Swaps in an antibody Fv against a PASTA domain-containing protein

The target is a PASTA domain-containing protein from Pseudonocardiaceae, possibly just one domain of it.

Target sequence: MEQPDMVEVPNLVGLTVPIARGLGHDAGLVVTGPDLDGPALGALTWPGTWVVTAQNPPGGRRLRRADVVRIEFEKFREHGGA

Starting Fv: VH: EVQLLESGGGLVQPGGSLRLSCAASGFTFSSYLMNWVRQAPGKGLEWVSSIEPSGGTTYYADSLKGRFTISRDNSKNTLYLQMNSLRAEDTAVYYCARKDDFGLDIWGQGTLVTVSS VL: QSVLTQPPSASGTPGQRVTISCTGTSSDNLLLDELSWYQQLPGTAPKLLIYGAIFRPSGVPNRFSGSKSGTSASLAISGLRSEDFADYYCGTPDVKEEKLVFGGGTRLEIK

Modelled complex:
Amino acid sequence: MEQPDMVEVPNLVGLTVPIARGLGHDAGLVVTGPDLDGPALGALTWPGTWVVTAQNPPGGRRLRRADVVRIEFEKFREHGGA
Amino acid sequence: EVQLLESGGGLVQPGGSLRLSCAASGFTFSSYLMNWVRQAPGKGLEWVSSIEPSGGTTYYADSLKGRFTISRDNSKNTLYLQMNSLRAEDTAVYYCARKDDFGLDIWGQGTLVTVSS
Amino acid sequence: QSVLTQPPSASGTPGQRVTISCTGTSSDNLLLDELSWYQQLPGTAPKLLIYGAIFRPSGVPNRFSGSKSGTSASLAISGLRSEDFADYYCGTPDVKEEKLVFGGGTRLEIK
């Protein structure tokens, strides 16, 4: 489609940040951290593994291509077999 | 248009020092984690060091044993690597690389450091 | 300490599909979520091919694809062309230590 109408926001909560970013980009959206003028998402999610805890807008909402989905995330802690 | 350009490589004797620079253009340098990666002739890629956007936190490969210092000057859009107590095994092409969200998406062309008598 | 193991070489003929593996030392699938693949043509700097183990940046042809399963990631090249002769590296942040790790590299030879 040369002029897409709307794309559906994927459900990103619970995914690691790299997977969430890739899914958003494949859907035609821009996944970003809480502050567009702040550090790039990759600088906020290293070191360690980070998991999406919230997104805006929520999954299932419709947006135009290249619109922004903001995510909140926290560092994942391995449990058990440590 | 996004570019990284390394400089400062050359021939140096063992035990010597050298400072590499990486000039960034075409993006907001101060928003990105920056890296040095090296590649000895005929060998694979080896991560050297990373620095957070503010310059406040730095990370180093264990093999450097405190001999190298990464720094940045965000007002000049420049990344640095100070290399001291150089050894023959430090001979490599040194790349600077920008970390995008989850990969090193922009690389410079590299600068050659040769440590030899 | 994480280690990424790649075969030192792979080969194929034009039009063929080839795969290159990258195997980590942990069975945790989350380790692979930040894995990237890089192509290095002779005499040039590396180029990002795949991020997040499975996603293609803009401008990378869709004949390059990534996958992951268990402790392994794979790069597949379909419709192999002579210009695909290059070295291929996987790389990932070490989730337990504050460092980046690369595989040893795979030299792809086109017959």
């Amino acid at each position: 489609m040369e002029q897409p109408d709307m794309v559906e926001v994927p459900n990103l909560v619970g995914l690691t940040v790299p997977i969430a970013r890739g899914l958003g980009h494949d859907a035609g959206l821009v996944v970003t951290g809480p502050d567009l003028d702040g550090p790039a998402l990759g600088a906020l999610t290293w070191p360690g593994t980070w998991v999406v805890t919230a997104q805006n807008p929520p999954g299932g909402r419709r947006l135009r291509r290249a619109d922004v989905v903001r995510i909140e995330f926290e560092k994942f802690r391995e449990h058990g077999g440590a | 248009e996004v570019q990284l350009l390394e400089s400062g490589g050359g021939l140096v004797q063992p035990g010597g020092s050298l400072r590499l620079s990486c000039a960034a253009s075409g993006f907001t340098f101060s928003s990105y984690l920056m890296n040095w990666v090296r590649q000895a002739p005929g060998k694979g890629l080896e991560w050297v060091s990373s620095i957070e956007p503010s310059g406040g936190t730095t990370y180093y490969a264990d093999s450097l044993k405190g001999r190298f210092t990464i720094s940045r000057d965000n007002s000049k859009n420049t990344l640095y690597l100070q290399m001291n107590s150089l050894r023959a095994e430090d001979t490599a092409v040194y790349y600077c690389a920008r970390k995008d969200d989850f990969g090193l998406d922009i690389w410079g062309q590299g600068t050659l450091v040769t440590v030899s008598s | 300490q994480s280690v990424l193991t790649q075969p030192p070489s792979a080969s194929g003929t034009p039009g063929q599909r080839v795969t290159i593996s990258c195997t980590g030392t942990s069975s945790d699938n989350l380790l692979l979520d930040e894995l990237s693949w890089y192509q290095q043509l002779p005499g040039t700097a590396p180029k990002l091919l795949i991020y997040g183990a499975i996603f293609r940046p803009s401008g990378v042809p869709n004949r390059f694809s990534g996958s992951k399963s268990g402790t392994s990631a794979s790069l597949a090249i379909s419709g192999l062309r002579s210009e695909d002769f290059a070295d291929y590296y996987c790389g990932t942040p070490d989730v337990k230590e504050e460092k980046l790790v690369f595989g040893g590299g795979t030299r792809l030879e086109i017959k």

The site covers T16, the helix from V17 to D26, and the stretch from D37 to T49, which runs through loops and a short helix into a strand. Binder residues are marked HC (heavy chain) or LC (light chain), and unmarked residues are the target's. Numbering is sequential along each chain. Every structure and binding outcome here is computed rather than measured. Each trial starts from the reference, the best design so far, and is compared with it.

1. Re: LC D33E, the variant is predicted to bind far more loosely. In CDR-L1, the aspartate hydrogen-bonds to T16 and rests against T16 and I19. With glutamate, no reliable pose emerges. Since the charge is unchanged, the extra methylene may be more than this spot accommodates.

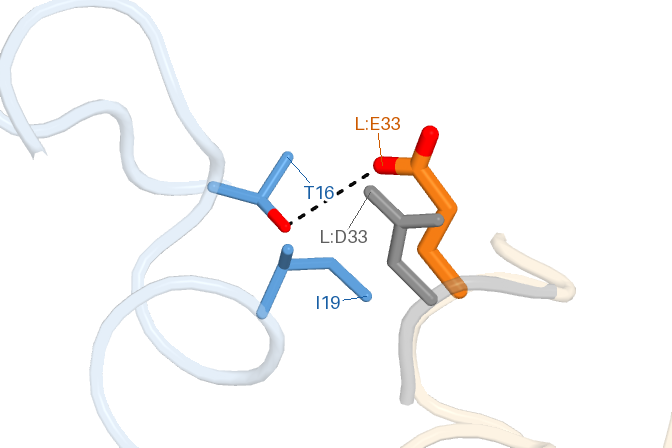
LC D33E beside T16 and I19, with the old side chain gray, the new one orange and target residues blue. Throughout, dashed lines are the polar contacts of just the one model drawn; the text goes by what most predictions agree on, which may be fewer bonds.

2. Predicted affinity following LC D33S decreases sharply. Again the Fv cannot be placed with confidence. Serine can hydrogen-bond, but it is shorter and uncharged. Together with the glutamate result, this suggests that the contact with T16 depends on aspartate's particular reach and geometry.

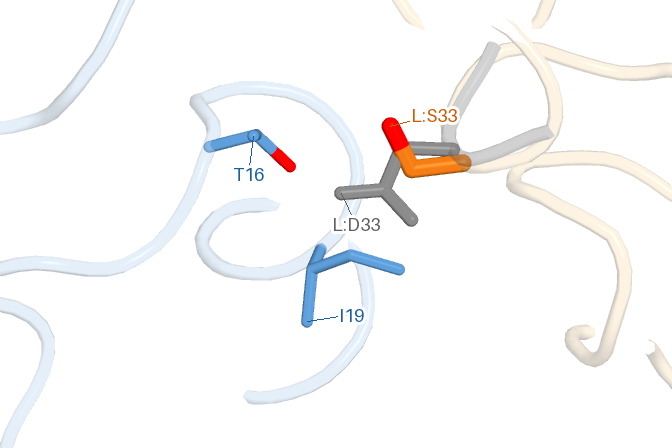
LC D33S near T16 and I19, with the variant laid onto the earlier design's pose.

3. The binder bearing HC L33Q/F102W is predicted to underperform the reference by a wide margin. In CDR-H1, leucine touches A43 and W46, whereas glutamine keeps only W46. In CDR-H3, phenylalanine lies against V17, P18 and R21, whereas tryptophan only grazes P18. Lost nonpolar packing is a plausible cause, at either position or both.

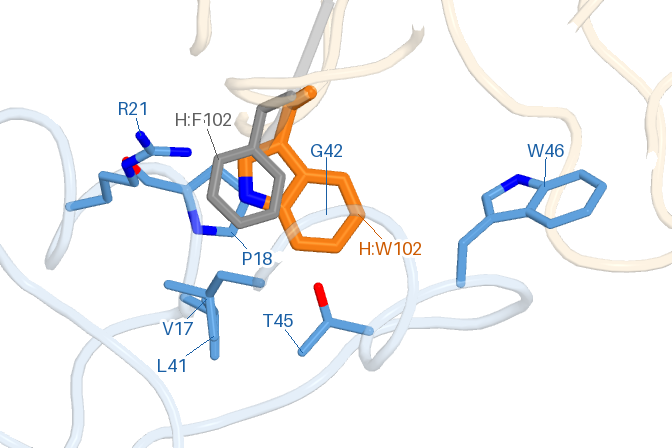
HC F102W with V17, P18, R21 and nearby target residues.

4. If you make HC S31N, predicted binding goes up. The CDR-H1 serine offers only a backbone-to-backbone hydrogen bond with A40. Asparagine keeps it, adds hydrogen bonds to the backbone of D37 and G38, and settles against G38 and P39. Its longer amide side chain seems well suited to this loop's exposed main chain. This variant becomes the reference.

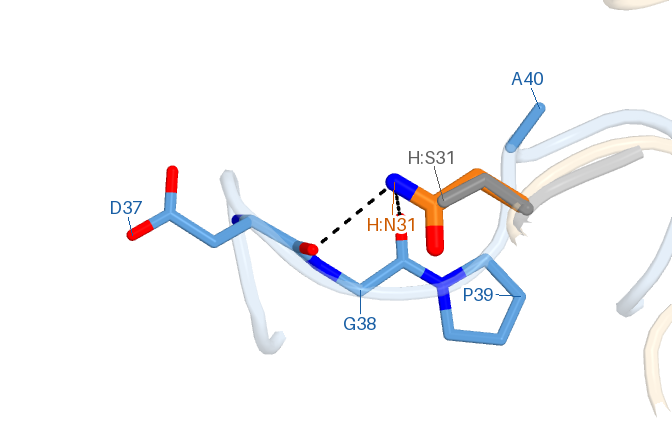
HC S31N beside D37, G38, P39 and A40.

5. For this binder, HC N31Y/F102M is computed to be about binding-neutral. Tyrosine keeps the bonds to D37 and A40 and lies along D37 to P39, but loses the bond to G38. Methionine touches only R21, where phenylalanine also reaches V17, P18 and L41. HC K99 gains contact with W46. The swaps may each be harmless or may offset one another, and neither is kept.

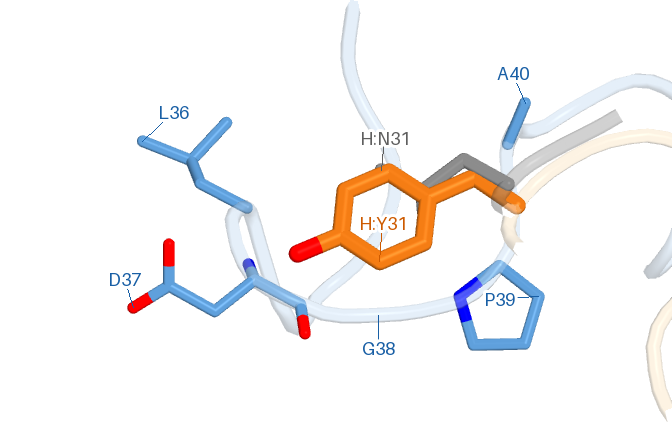
HC N31Y along the target stretch from L36 to A40.

6. Per the model, HC D101S/F102Y with LC F55I greatly lowers affinity. In the reference, HC D101 forms a salt bridge with R21 and a hydrogen bond to the L41 backbone, with HC F102 packed alongside. LC F55, in CDR-L2, covers I19, G22, L23 and D26. The variant has no dependable pose. Removing the charge that faces R21 is a likely cost, though the swaps cannot be separated.

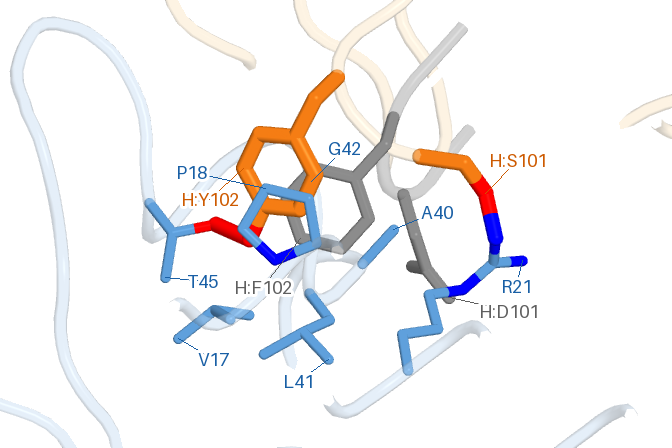
HC D101S/F102Y with target residues including V17, P18, R21 and L41.

7. Re: HC D101L with LC L100K, the modelled binding is looser. Leucine only brushes R21 and gives up both the salt bridge and the bond to L41. In CDR-L3, lysine still lies against W46, as the original leucine does. The contacts point toward the lost aspartate, although a new charge beside W46 could also matter.

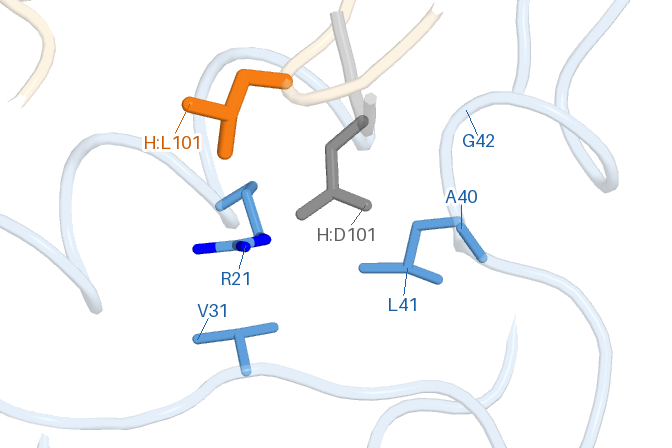
HC D101L among R21, V31, A40, L41 and G42.

8. Predicted affinity following HC T57S with LC P93H increases. HC position 57, in CDR-H2, makes no lasting target contact with either side chain. In CDR-L3, proline simply touches W46, while histidine spreads over W46, P47 and G48 and hydrogen-bonds to W46 and the G48 backbone. LC L30 loses contact with F76. A ring that both packs and hydrogen-bonds is a plausible source of the gain, but it is not tested alone. Both swaps join the reference.

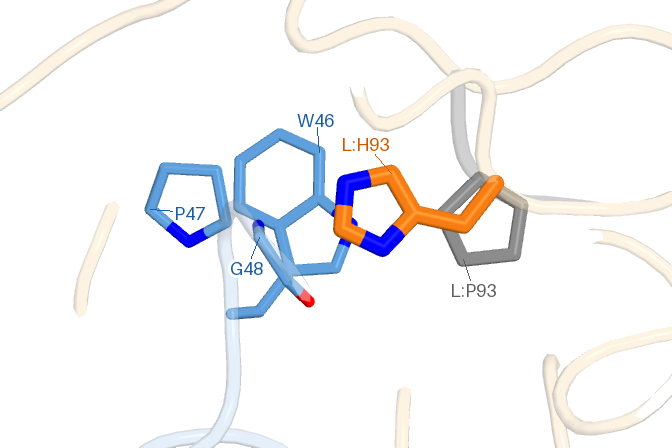
LC P93H beside W46, P47 and G48.

9. The binder bearing HC Y59M is predicted to underperform the reference. This CDR-H2 position contacts W46 and P47 before and after. However, LC H93 loses its hydrogen bond to W46 and LC L100 loses its packing there, while LC E98 gains a salt bridge with K75. The flat tyrosine ring may organize the cluster around W46 better than a flexible methionine does.

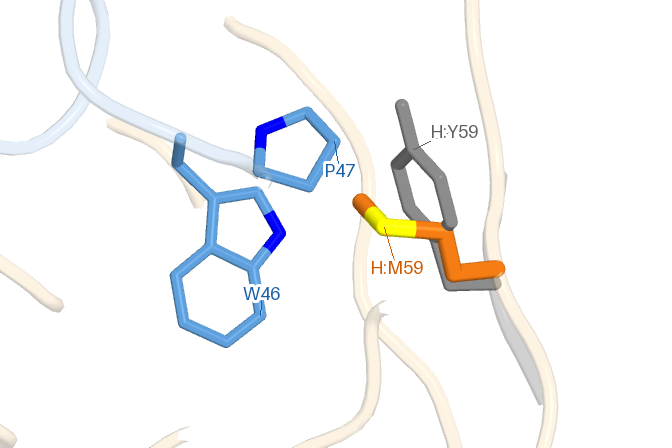
HC Y59M next to W46 and P47.

10. If you make HC K99Q, computed binding goes down. The CDR-H3 lysine donates a hydrogen bond to the G42 backbone, whereas glutamine makes only glancing contact with G42 and W46. HC F102 also trades R21 for T45. The shorter, neutral side chain probably holds this part of the loop less well.

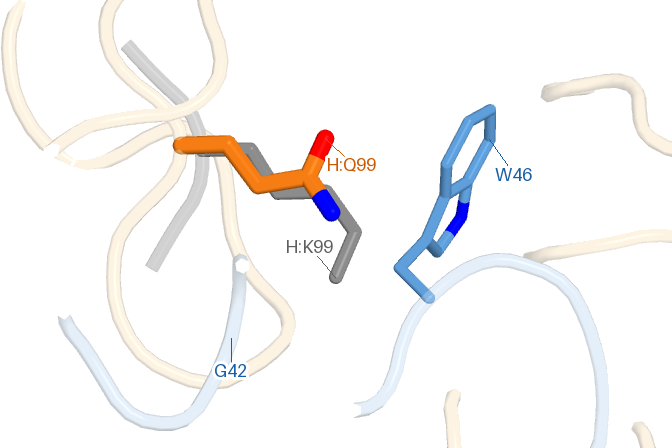
HC K99Q with G42 and W46.

11. For this binder, HC D100K with LC G52W/F55N is predicted to hinder binding severely. HC D100 and LC G52 start with only faint contacts, to G42 and I19 respectively, while LC F55 lies across the helix. The variant yields no trustworthy pose. Charge reversal near R21, crowding where glycine leaves room, and loss of the phenyl ring are all possible causes.

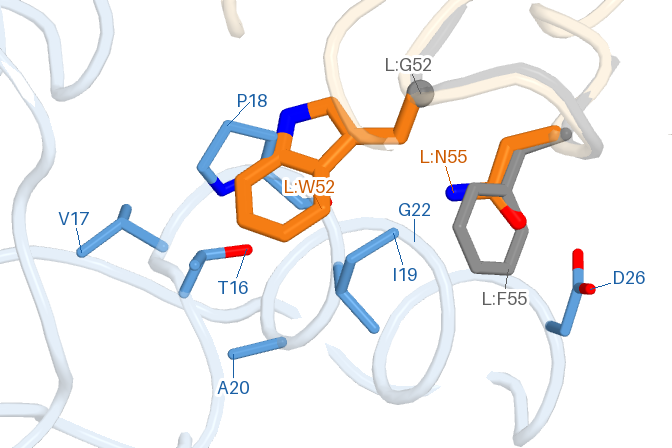
LC G52W/F55N near I19, G22 and D26, with the variant laid onto the earlier design's pose.

12. Per the model, LC F55Y/R56W/L100N lowers affinity. Tyrosine keeps G22 and D26 and picks up H25, but leaves the nonpolar I19 and L23. Tryptophan loses the arginine's marginal contact with H25. Asparagine stays against W46 and adds a hydrogen bond to it, yet LC H93 loses its own bond to W46 and its contact with P47. LC Y51 also parts from G22, so the cost may be spread over both the helix and the loop.

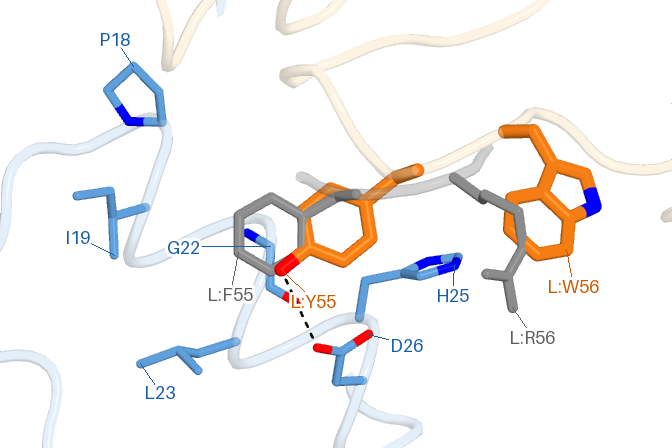
LC F55Y/R56W along the helix bearing I19, G22, L23, H25 and D26.

13. Re: LC F55Y alone, the variant is expected to bind more loosely. The ring still meets G22, L23 and D26 but no longer I19. The added hydroxyl is thus enough to carry a penalty, perhaps because it shifts the ring off a nonpolar patch. Both tyrosine variants lose the I19 contact.

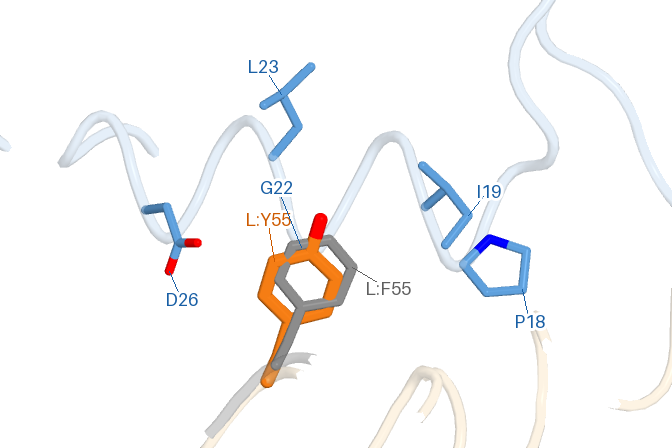
LC F55Y with P18, I19, G22, L23 and D26.

14. Predicted affinity following LC G52E/R56K decreases steeply. Glutamate replaces a glycine that skims I19 and forms a salt bridge with R21, while lysine drops the faint contact with H25. HC D101 loses its own salt bridge to R21, HC F102 leaves R21, and LC D33 loses its bond to T16. New hydrogen bonds from HC D101 to R21 and G42, and contact between LC F55 and H25, do not compensate. The added acid may compete for an arginine that already has a partner.

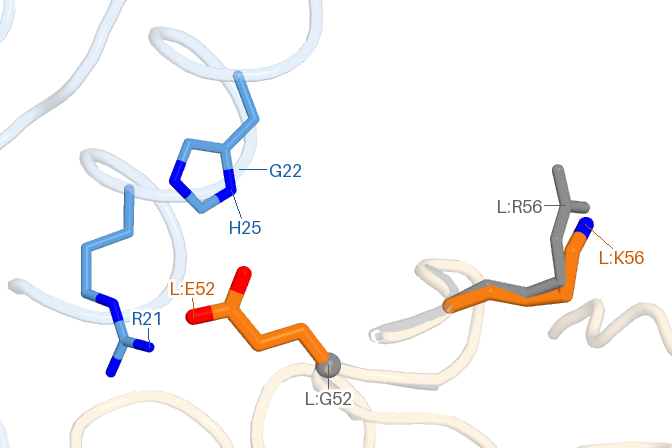
LC G52E/R56K near R21, G22 and H25, with the old binder laid onto the new pose.

15. The binder bearing HC N31S/F102I with LC N29V underperforms the reference in the prediction. Serine retains P39 and the backbone bond with A40 but gives up the bonds to D37 and G38. Isoleucine touches R21, as phenylalanine does in this reference, and LC position 29 in CDR-L1 makes no steady contact. HC D100 takes over the G42 bond from HC K99, and LC L30 regains F76. Given trial 4, the return to serine is the likeliest cost.

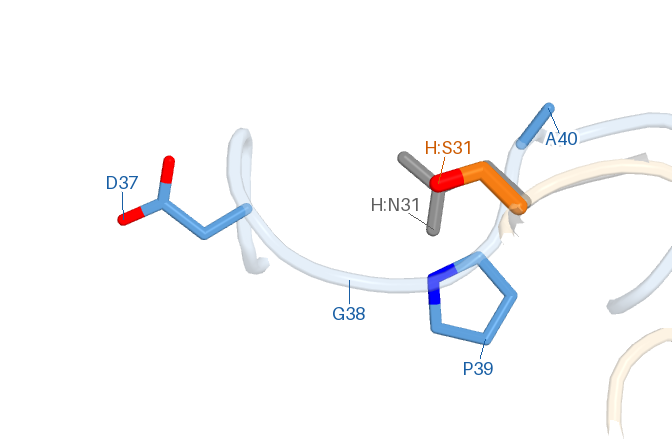
HC N31S beside D37, G38, P39 and A40.

16. If you make HC P53A/F102I with LC Y51W, predicted binding goes up. The framework tyrosine touches only G22, whereas tryptophan spans P18, R21, G22 and H25 and hydrogen-bonds to the P18 backbone. Isoleucine keeps the R21 contact, and the CDR-H2 alanine retains little of proline's contact with A43. HC D100 gains bonds to the L41 and G42 backbone, and HC D101 reaches V17. Meanwhile HC L33 leaves A43, HC K99 loses its G42 bond, and LC H93 loses its W46 bond. The broad indole is an appealing explanation, though no variant isolates it. All three swaps are kept.

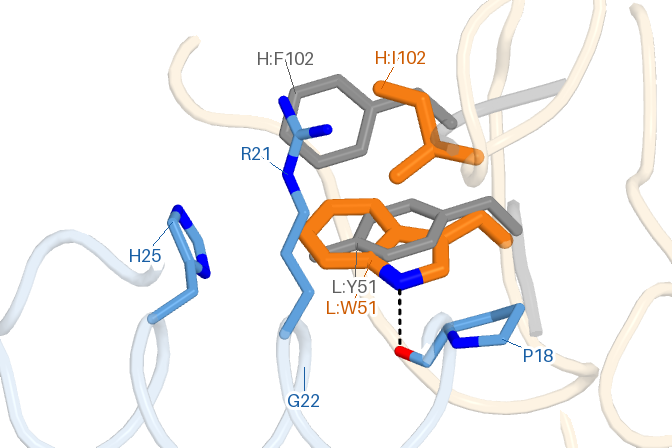
LC Y51W and HC F102I with P18, R21, G22 and H25.

The best design overall comes from trial 16 and carries HC S31N/P53A/T57S/F102I with LC Y51W/P93H. It is predicted to bind far better than the starting Fv, and its interface is modelled with confidence.

Final Fv: VH: EVQLLESGGGLVQPGGSLRLSCAASGFTFSNYLMNWVRQAPGKGLEWVSSIEASGGSTYYADSLKGRFTISRDNSKNTLYLQMNSLRAEDTAVYYCARKDDIGLDIWGQGTLVTVSS VL: QSVLTQPPSASGTPGQRVTISCTGTSSDNLLLDELSWYQQLPGTAPKLLIWGAIFRPSGVPNRFSGSKSGTSASLAISGLRSEDFADYYCGTHDVKEEKLVFGGGTRLEIK

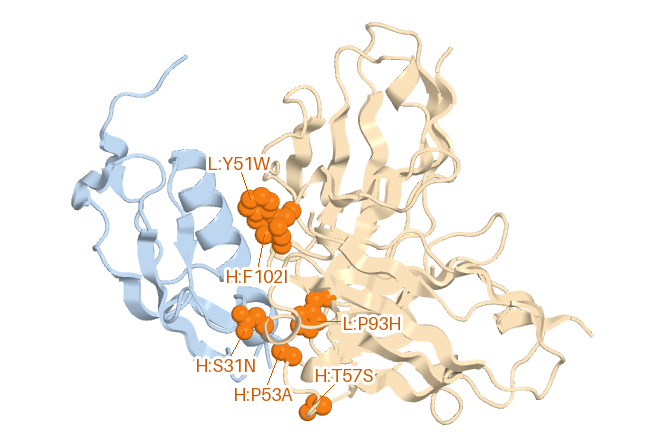
The whole final complex, with the target pale blue, the binder pale orange and side chains that differ from the start as orange spheres.

Along the V17 to D26 helix, the predictions favor aromatic cover: phenylalanine at LC 55 and, as part of the last combination, tryptophan at LC 51. They favor aspartate at LC 33 facing T16, and acidic CDR-H3 residues facing R21, where HC D100 and HC D101 both end up in salt bridges. HC 102 appears more tolerant, accepting isoleucine or methionine alongside other swaps.

On the loops, the predictions favor side chains that both pack and hydrogen-bond to the backbone: asparagine at HC 31 for D37 and G38, and probably histidine at LC 93 for G48. Tyrosine at HC 59 and lysine at HC 99 are preferred to the replacements tried, and they surround W46 together with HC L33 and LC L100. The predictions argue against resizing LC D33 or adding a hydroxyl to LC F55. On the less direct evidence of combined swaps, they also disfavor removing the charge of HC D101 or putting a bulky or acidic residue in place of LC G52.